# Designing a nanobody against a DUF2147 protein

A glutamate on one of the target's strands is the landmark of this site: in the starting model, several consecutive backbone positions of the nanobody hydrogen-bond to it. The target is a DUF2147 domain-containing protein from Rhodobacterales, possibly a single domain of it.

Target sequence: MKKYLAIAVLLIATAGTAMANSPTGIWQLHRSKTNGIDHLNVQFGACGNAVCARIIEAIGVNGRPVASYPHVGKTIIRNMVHQGGGKYAGGTIWDPRRDKTFALEMQVRGGRIRAEACANAVLCRSFRWSRIR

Starting nanobody: QVQLQESGGGLVQAGGSLRLSCAASGSIGSILATGWYRQAPGKEREQVAGILRFGNTFYADSVKGRFTISRDNDTVYLQMNSLKPEDTAVYYCAAAGRPYADQQTVYDYWGQGTQVTVSS

Co-folded model of the target and the binder:
């Protein structure tokens, strides 16, 4: 099964799953509520020597999956390079709603990520993301 | 709180170079971004360069290719090459703390400024 081969590669590339300072796994990306979407569930995994995340589902404000969400499977976070100590930088985050891409920095600590998405050094927003699995 | 101390300003001929330094002290673990701003007489203050906590950098179009921002430990530098008379300004180091989730970044900490004068 091709999904399980991808999972196995992910496990090999990350030296084990759900490490305290690793983002590998499934996370809620807490964003401003828009168009009936409360948050996205994303899966982080290896992409070359970096970490990427793909959208696995959108959860509506009613708490239910939005089956019509058009961006399932797309990569939302790209090329995050580990800097040591759970720090990741050098990559980007895509905002599917505005179709805009921002520079991303994030700190992983156990089940939490603190992230900063920036168009430049003046226009940044901070986010808190939580691990599901 | 965060304290910022600039140094390195002065008088230089057009085409010359200067390196500004911004030493940070205090609760510096909360800093999201450090930027260099400049203000010339009669003009609004503008950010010319910024560096994020984990090293991403940004530049104003007017200085791209000539200015380089970098950080070593608690000191942020601005290397200014190929200086023009239009670069004459007071240069300020400023720092932004991490906002609470889903809030925009605000630059709350400022140095006193250092004068850069570029003569023809």
């Amino acid at each position: 099964m091709k999904k399980y081969l991808a999972i196995a590669v992910l496990l090999i590339a990350t030296a084990g799953t759900a490490m305290a300072n690793s983002p590998t796994g499934i996370w809620q990306l807490h964003r401003s509520k828009t168009n009936g979407i409360d948050h996205l569930n994303v899966q982080f995994g290896a992409c070359g020597n970096a970490v990427c995340a793909r959208i696995i589902e959108a959860i509506g404000v009613n708490g239910r999956p939005v089956a019509s969400y058009p961006h399932v499977g797309k990569t939302i976070i790209r090329n995050m390079v580990h800097q040591g100590g759970g720090k990741y930088a050098g990559g980007t985050i895509w905002d599917p709603r505005r179709d805009k891409t921002f520079a991303l920095e994030m700190q992983v600590r156990g089940g939490r990520i603190r992230a900063e998405a920036c168009a430049n050094a003046v226009l940044c927003r901070s986010f808190r993301w939580s691990r599901i699995r | 709180q965060v304290q910022l101390q600039e140094s390195g300003g002065g008088l230089v001929q057009a085409g010359g170079s200067l390196r500004l330094s911004c030493a940070a002290s205090g609760s510096i673990g909360s800093i999201l971004a450090t930027g260099w701003y400049r203000q010339a007489p009669g003009k609004e203050r503008e950010q010319v360069a910024g560096i994020l906590r984990f090293g991403n950098t940004f530049y104003a179009d007017s200085v791209k290719g000539r200015f380089t921002i970098s950080r070593d430990n608690d000191t942020v530098y601005l290397q200014m090459n190929s200086l023009k008379p239009e670069d004459t300004a007071v240069y300020y180091c400023a720092a932004a703390g991490r906002p609470y989730a889903d809030q925009q970044t605000v630059y709350d900490y400022w140095g006193q400024g250092t004068q850069v004068t570029v003569s023809s």

All structures here are computed, and so is every verdict on whether binding rises, falls or holds; nothing is measured. Numbering runs sequentially along each chain and follows no antibody scheme.

The glutamate is target E105, held by binder residues 53–56 in CDR2. The binder's CDR3 lies along the target stretch from A121 to F127.

## Variant 1

Problem: What happens with L52H in CDR2, plus A101N and Q104L in CDR3?

Solution: The variant ranks far worse and cannot be placed reliably on the target. Binder L52 originally rests against target E105, C118 and A121, whereas A101 and Q104 only graze the surface. A polar ring may fit poorly at 52, but the three effects cannot be separated.

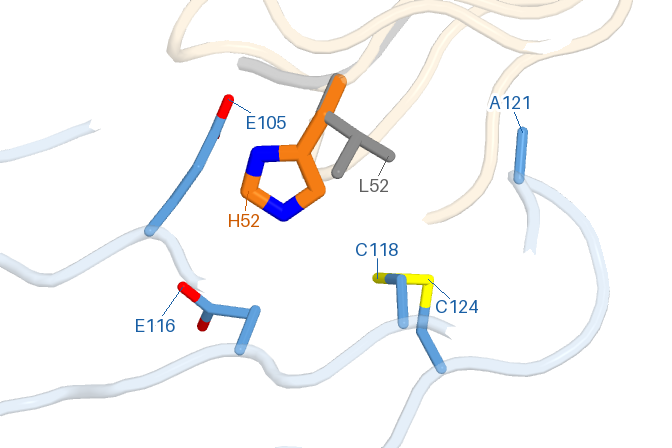
L52H on the earlier pose near target E105, C118 and A121, with the old side chain gray, the new one orange and target residues blue. Dashes in these pictures mark polar contacts in a single prediction; the text follows the consensus of the predictions, so the two can differ.

## Variant 2

Problem: How do F54V in CDR2 and R98K in CDR3 fare together?

Solution: A much weaker binder is expected, with no dependable pose. Binder F54 covers target K87, E105, M106 and Q107, while R98 forms a salt bridge with target E116. Lysine keeps the charge, so the lost ring is the likelier culprit, though this pair cannot prove it.

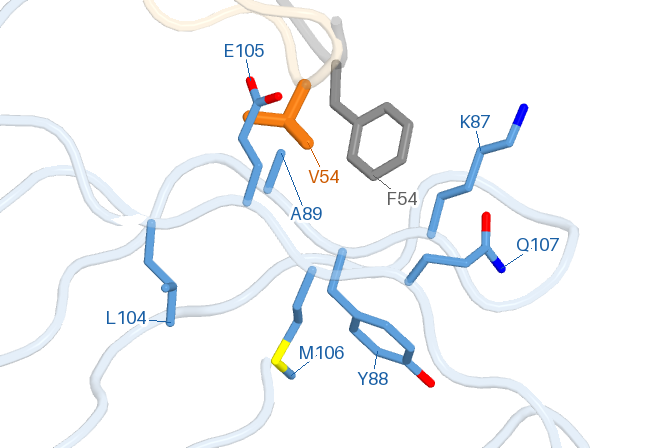
F54V on the earlier pose beside target K87, E105, M106 and Q107.

## Variant 3

Problem: What about L32I in CDR1 with A101P in CDR3?

Solution: This ranks better, and both substitutions carry forward. Binder I32 keeps leucine's contacts with target E116 and C124, and the P101 backbone hydrogen-bonds to target R128. The pose shifts: binder A33 reaches target A121, and framework Y37 hydrogen-bonds to N120 and the A121 backbone. Binder L52 and F58 leave A121, and the R98 salt bridge breaks. Proline may stiffen the loop, but neither substitution earns credit alone.

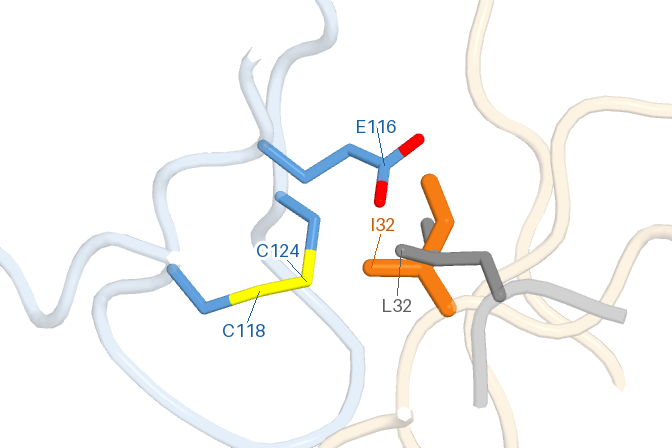
L32I beside target E116, C118 and C124.

## Variant 4

Problem: What does Q104E in CDR3 do?

Solution: It is expected to hurt badly. Binder Q104 skims target S126–R128, whereas glutamate lies against R125. The pose moves, restoring the R98 salt bridge and the L52 and F58 contacts with target A121, but losing the new A33 and Y37 contacts. The arrangement with Y37 engaged appears to be worth more than the salt bridge.

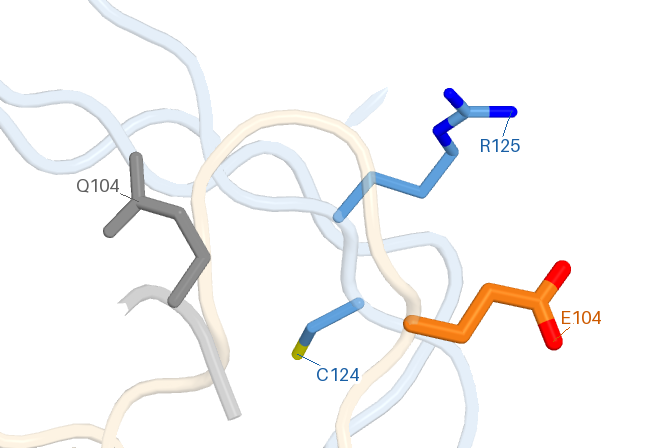
Q104E near target C124 and R125, with the old binder laid onto the new pose.

## Variant 5

Problem: How does the binder take G35N, F58G and A96P, one in each CDR?

Solution: The variant is far inferior by the score, and its placement is uncertain. Binder G35 just reaches target A121, F58 lies against A103 and N120, and A96 makes a backbone hydrogen bond with A121. Crowding at 35, a missing ring at 58 or proline's lack of an amide hydrogen could each contribute.

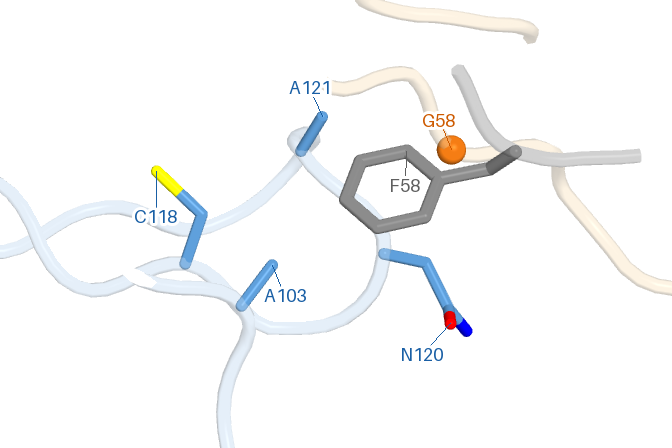
F58G beside target A103, C118, N120 and A121.

## Variant 6

Problem: What follows from A33L in CDR1 with F54Y and G55H in CDR2?

Solution: The ranking is far worse, and no trustworthy complex emerges. Binder A33 touches target A121, while F54 and G55 offer their backbones to target E105. All three side chains grow, and histidine might distort a turn that relies on glycine's flexibility. Tyrosine itself is not tested separately.

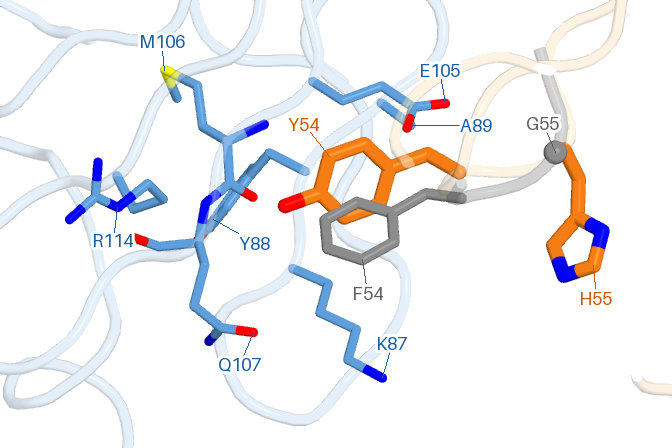
F54Y and G55H on the earlier pose near target K87, E105 and Q107.

## Variant 7

Problem: Where do G35M, F58G and R98Q leave the design?

Solution: They are expected to hurt greatly, and the pose is unresolved. Binder R98 hydrogen-bonds to target S126 but sits near the like charges of R114 and R128. Glutamine should ease that repulsion, yet any benefit may be swamped by added bulk near target A121 and the loss of the F58 ring.

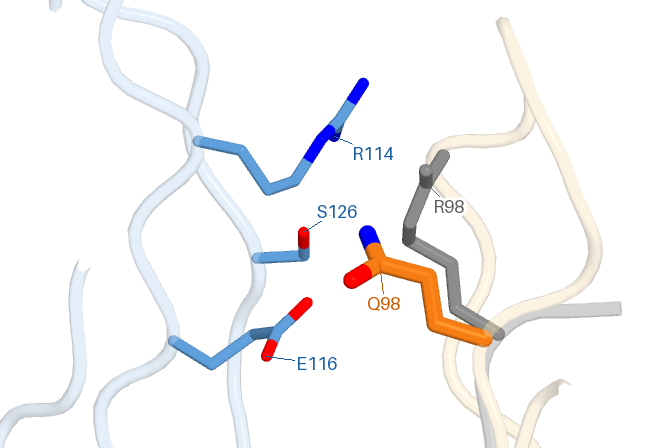
R98Q on the earlier pose near target R114, E116 and S126.

## Variant 8

Problem: What is the effect of G35L with L52E?

Solution: This variant is expected to be a far weaker binder, lacking a credible pose. Binder L52 contacts target E105 and C118, so glutamate would put acid beside acid. Leucine at 35 could also crowd target A121.

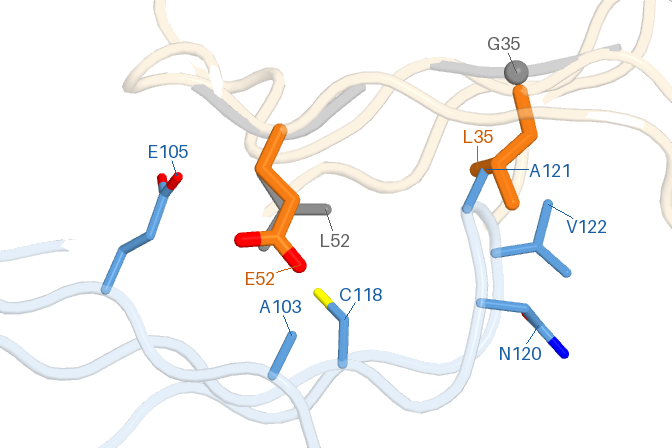
L52E and G35L on the earlier pose near target E105, C118 and A121.

## Variant 9

Problem: How do G97A, R98L and D108A, all in CDR3, perform?

Solution: The variant is superior by the score and becomes the best design so far. Binder L98 rests against target S126, giving up a hydrogen bond but removing a positive charge near R114 and R128. Binder A108 keeps the contact with target V122, whose nonpolar side chain plausibly prefers alanine to aspartate. Position 97 makes no lasting contact before or after. The gain belongs to the set.

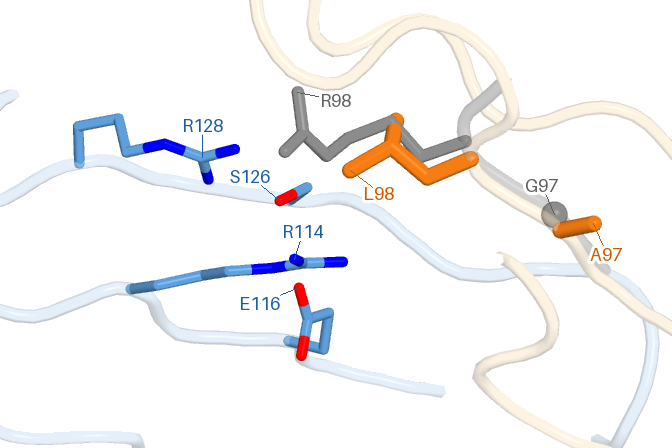
R98L and G97A near target R114, E116, S126 and R128.

## Variant 10

Problem: What comes of L52K in CDR2 with A94M and A96T in CDR3?

Solution: It ranks far worse, without a convincing pose. Lysine at binder position 52 might seem a partner for target E105, but it also brings charge toward C118. Binder A94 and A96 both lie by target V122, where larger side chains may not fit.

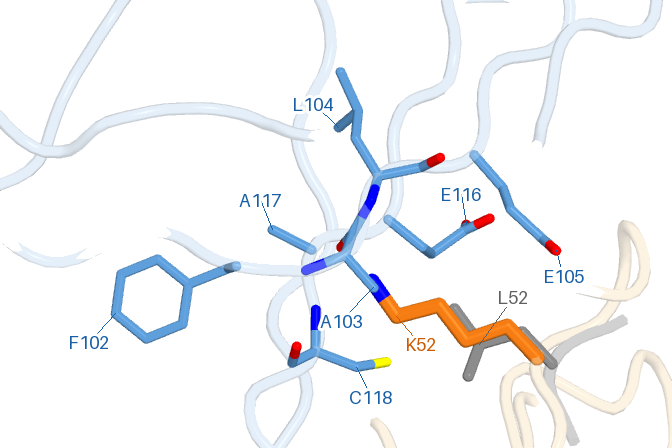
L52K on the earlier pose near target A103, E105, E116 and C118.

## Variant 11

Problem: What does F54V do alone?

Solution: Much weaker binding is predicted, and the pose is again unreliable. Valine still has a backbone to offer target E105, but is too short to span K87, M106 and Q107 as phenylalanine does. The ring probably anchors CDR2, and its loss could account for variant 2.

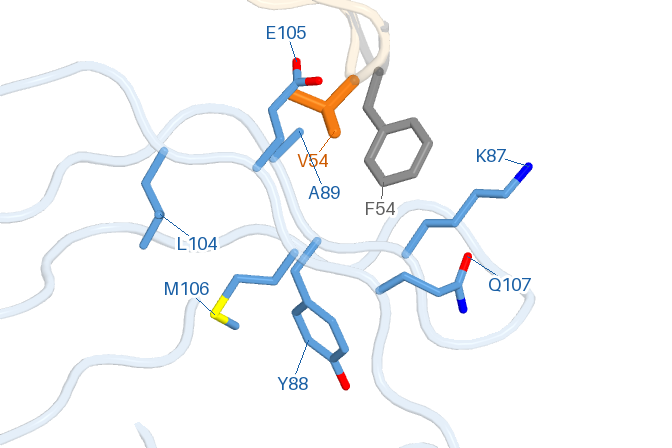
F54V on the earlier pose near target K87, E105 and Q107.

## Variant 12

Problem: How do L98N and A108F in CDR3 compare with the best design so far?

Solution: They rank worse. Binder N98 hydrogen-bonds to target S126, F108 stays against V122, and Q104 gains contact with S126 and F127. However, binder A33 slides from target A121 to V122, and the Y37–N120 and A96–A121 hydrogen bonds disappear. The bulky ring may pry this region apart, though its effect is not isolated.

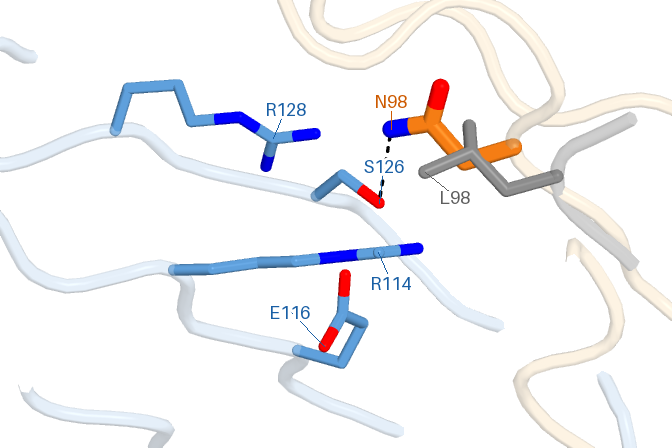
L98N near target R114, E116, S126 and R128.

## Variant 13

Problem: What happens with N56K in CDR2?

Solution: The substitution is expected to hurt. Binder N56 hydrogen-bonds to the backbones of target G90 and L104, and through its own backbone to E105. Lysine only brushes A103 and E105, and binder F54 loses touch with target Q107. A short, well-placed amide seems more useful here than an opposite charge.

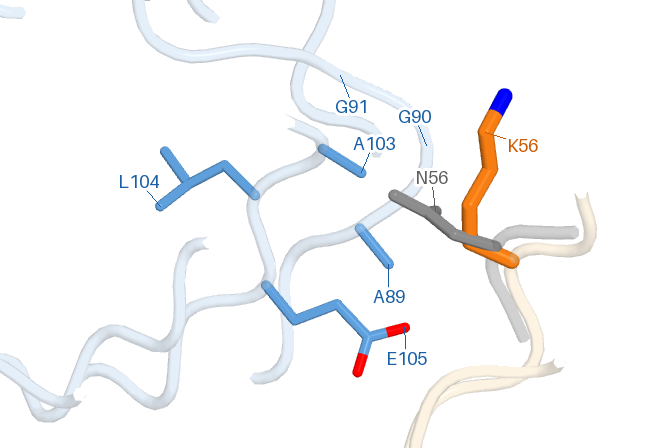
N56K near target G90, A103, L104 and E105.

## Variant 14

Problem: And L52M in CDR2?

Solution: A stronger binder is expected, so methionine carries forward. Binder M52 keeps leucine's contacts with target E105 and C118 and adds A103 and E116. Its longer, flexible chain probably fills the space better while staying nonpolar, unlike the histidine, glutamate and lysine tried here.

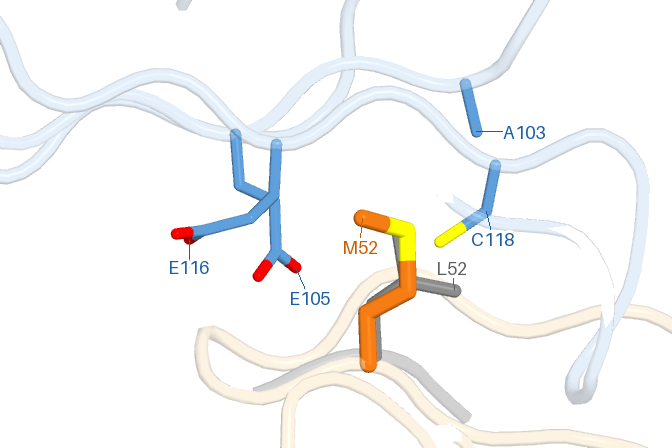
M52 of the L52M substitution among target A103, E105, E116 and C118.

## Variant 15

Problem: What results from R53H and F58V in CDR2 with V106H in CDR3?

Solution: The variant is far inferior by the score. Binder H53 keeps the backbone bond to target E105 and sheds a like charge near R114. Binder H106 trades valine's contact with target R125 for L123 and hydrogen-bonds to the V122 and C124 backbones. But V58 loses all the ring's contacts with target A103 and C118–N120, which is the likeliest cost.

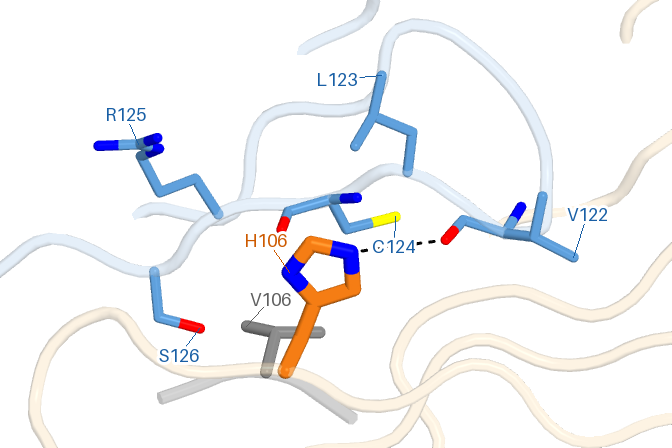
V106H beside target V122, L123, C124 and R125.

## Variant 16

Problem: What does A96L in CDR3 bring?

Solution: It ranks far worse. Leucine touches target A121 through C124, but alanine's backbone hydrogen bond with A121 is gone. So are the Y37–N120 bond and the contacts of binder V106 with target C124 and binder A108 with target V122. The larger side chain seems to act as a wedge.

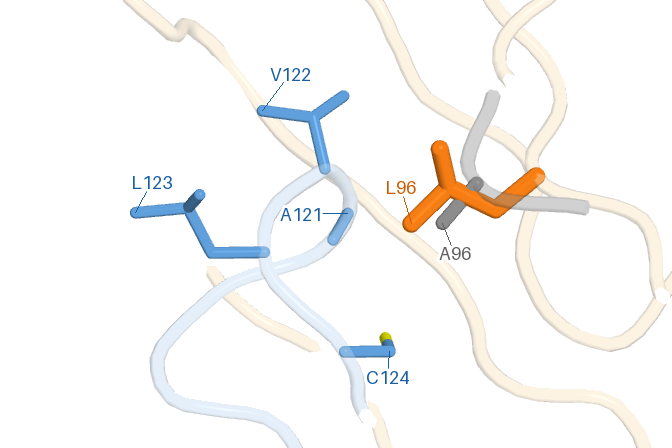
A96L against target A121, V122, L123 and C124.

## What this target wants

The best design overall is variant 14, carrying L32I, L52M, G97A, R98L, A101P and D108A. It ranks far better than the start, and its predicted interface is confident.

Final nanobody: QVQLQESGGGLVQAGGSLRLSCAASGSIGSIIATGWYRQAPGKEREQVAGIMRFGNTFYADSVKGRFTISRDNDTVYLQMNSLKPEDTAVYYCAAAALPYPDQQTVYAYWGQGTQVTVSS

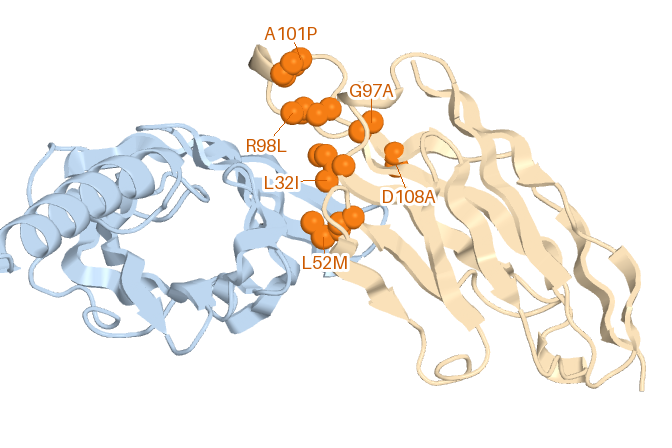
The final complex, with the target pale blue, the binder pale orange and side chains that differ from the start as orange spheres.

Around target E105, the predictions favor a CDR2 that holds the glutamate with its backbone. They favor a flexible nonpolar methionine at binder position 52, a phenylalanine ring at 54 and a hydrogen-bonding asparagine at 56. The ring at 58 also looks important, although it is only ever replaced alongside other substitutions.

Around target N120–C124, they favor a close fit, with alanine at binder position 96 and framework Y37 bonded to N120. Small residues at binder positions 33, 35 and 108, and an uncharged residue at 98 near the target's arginines, are supported less directly, by combined substitutions.

The predictions argue against charge at binder position 52, lysine at 56, glutamate at 104, shrinking the CDR2 rings, and adding bulk against target A121 and V122.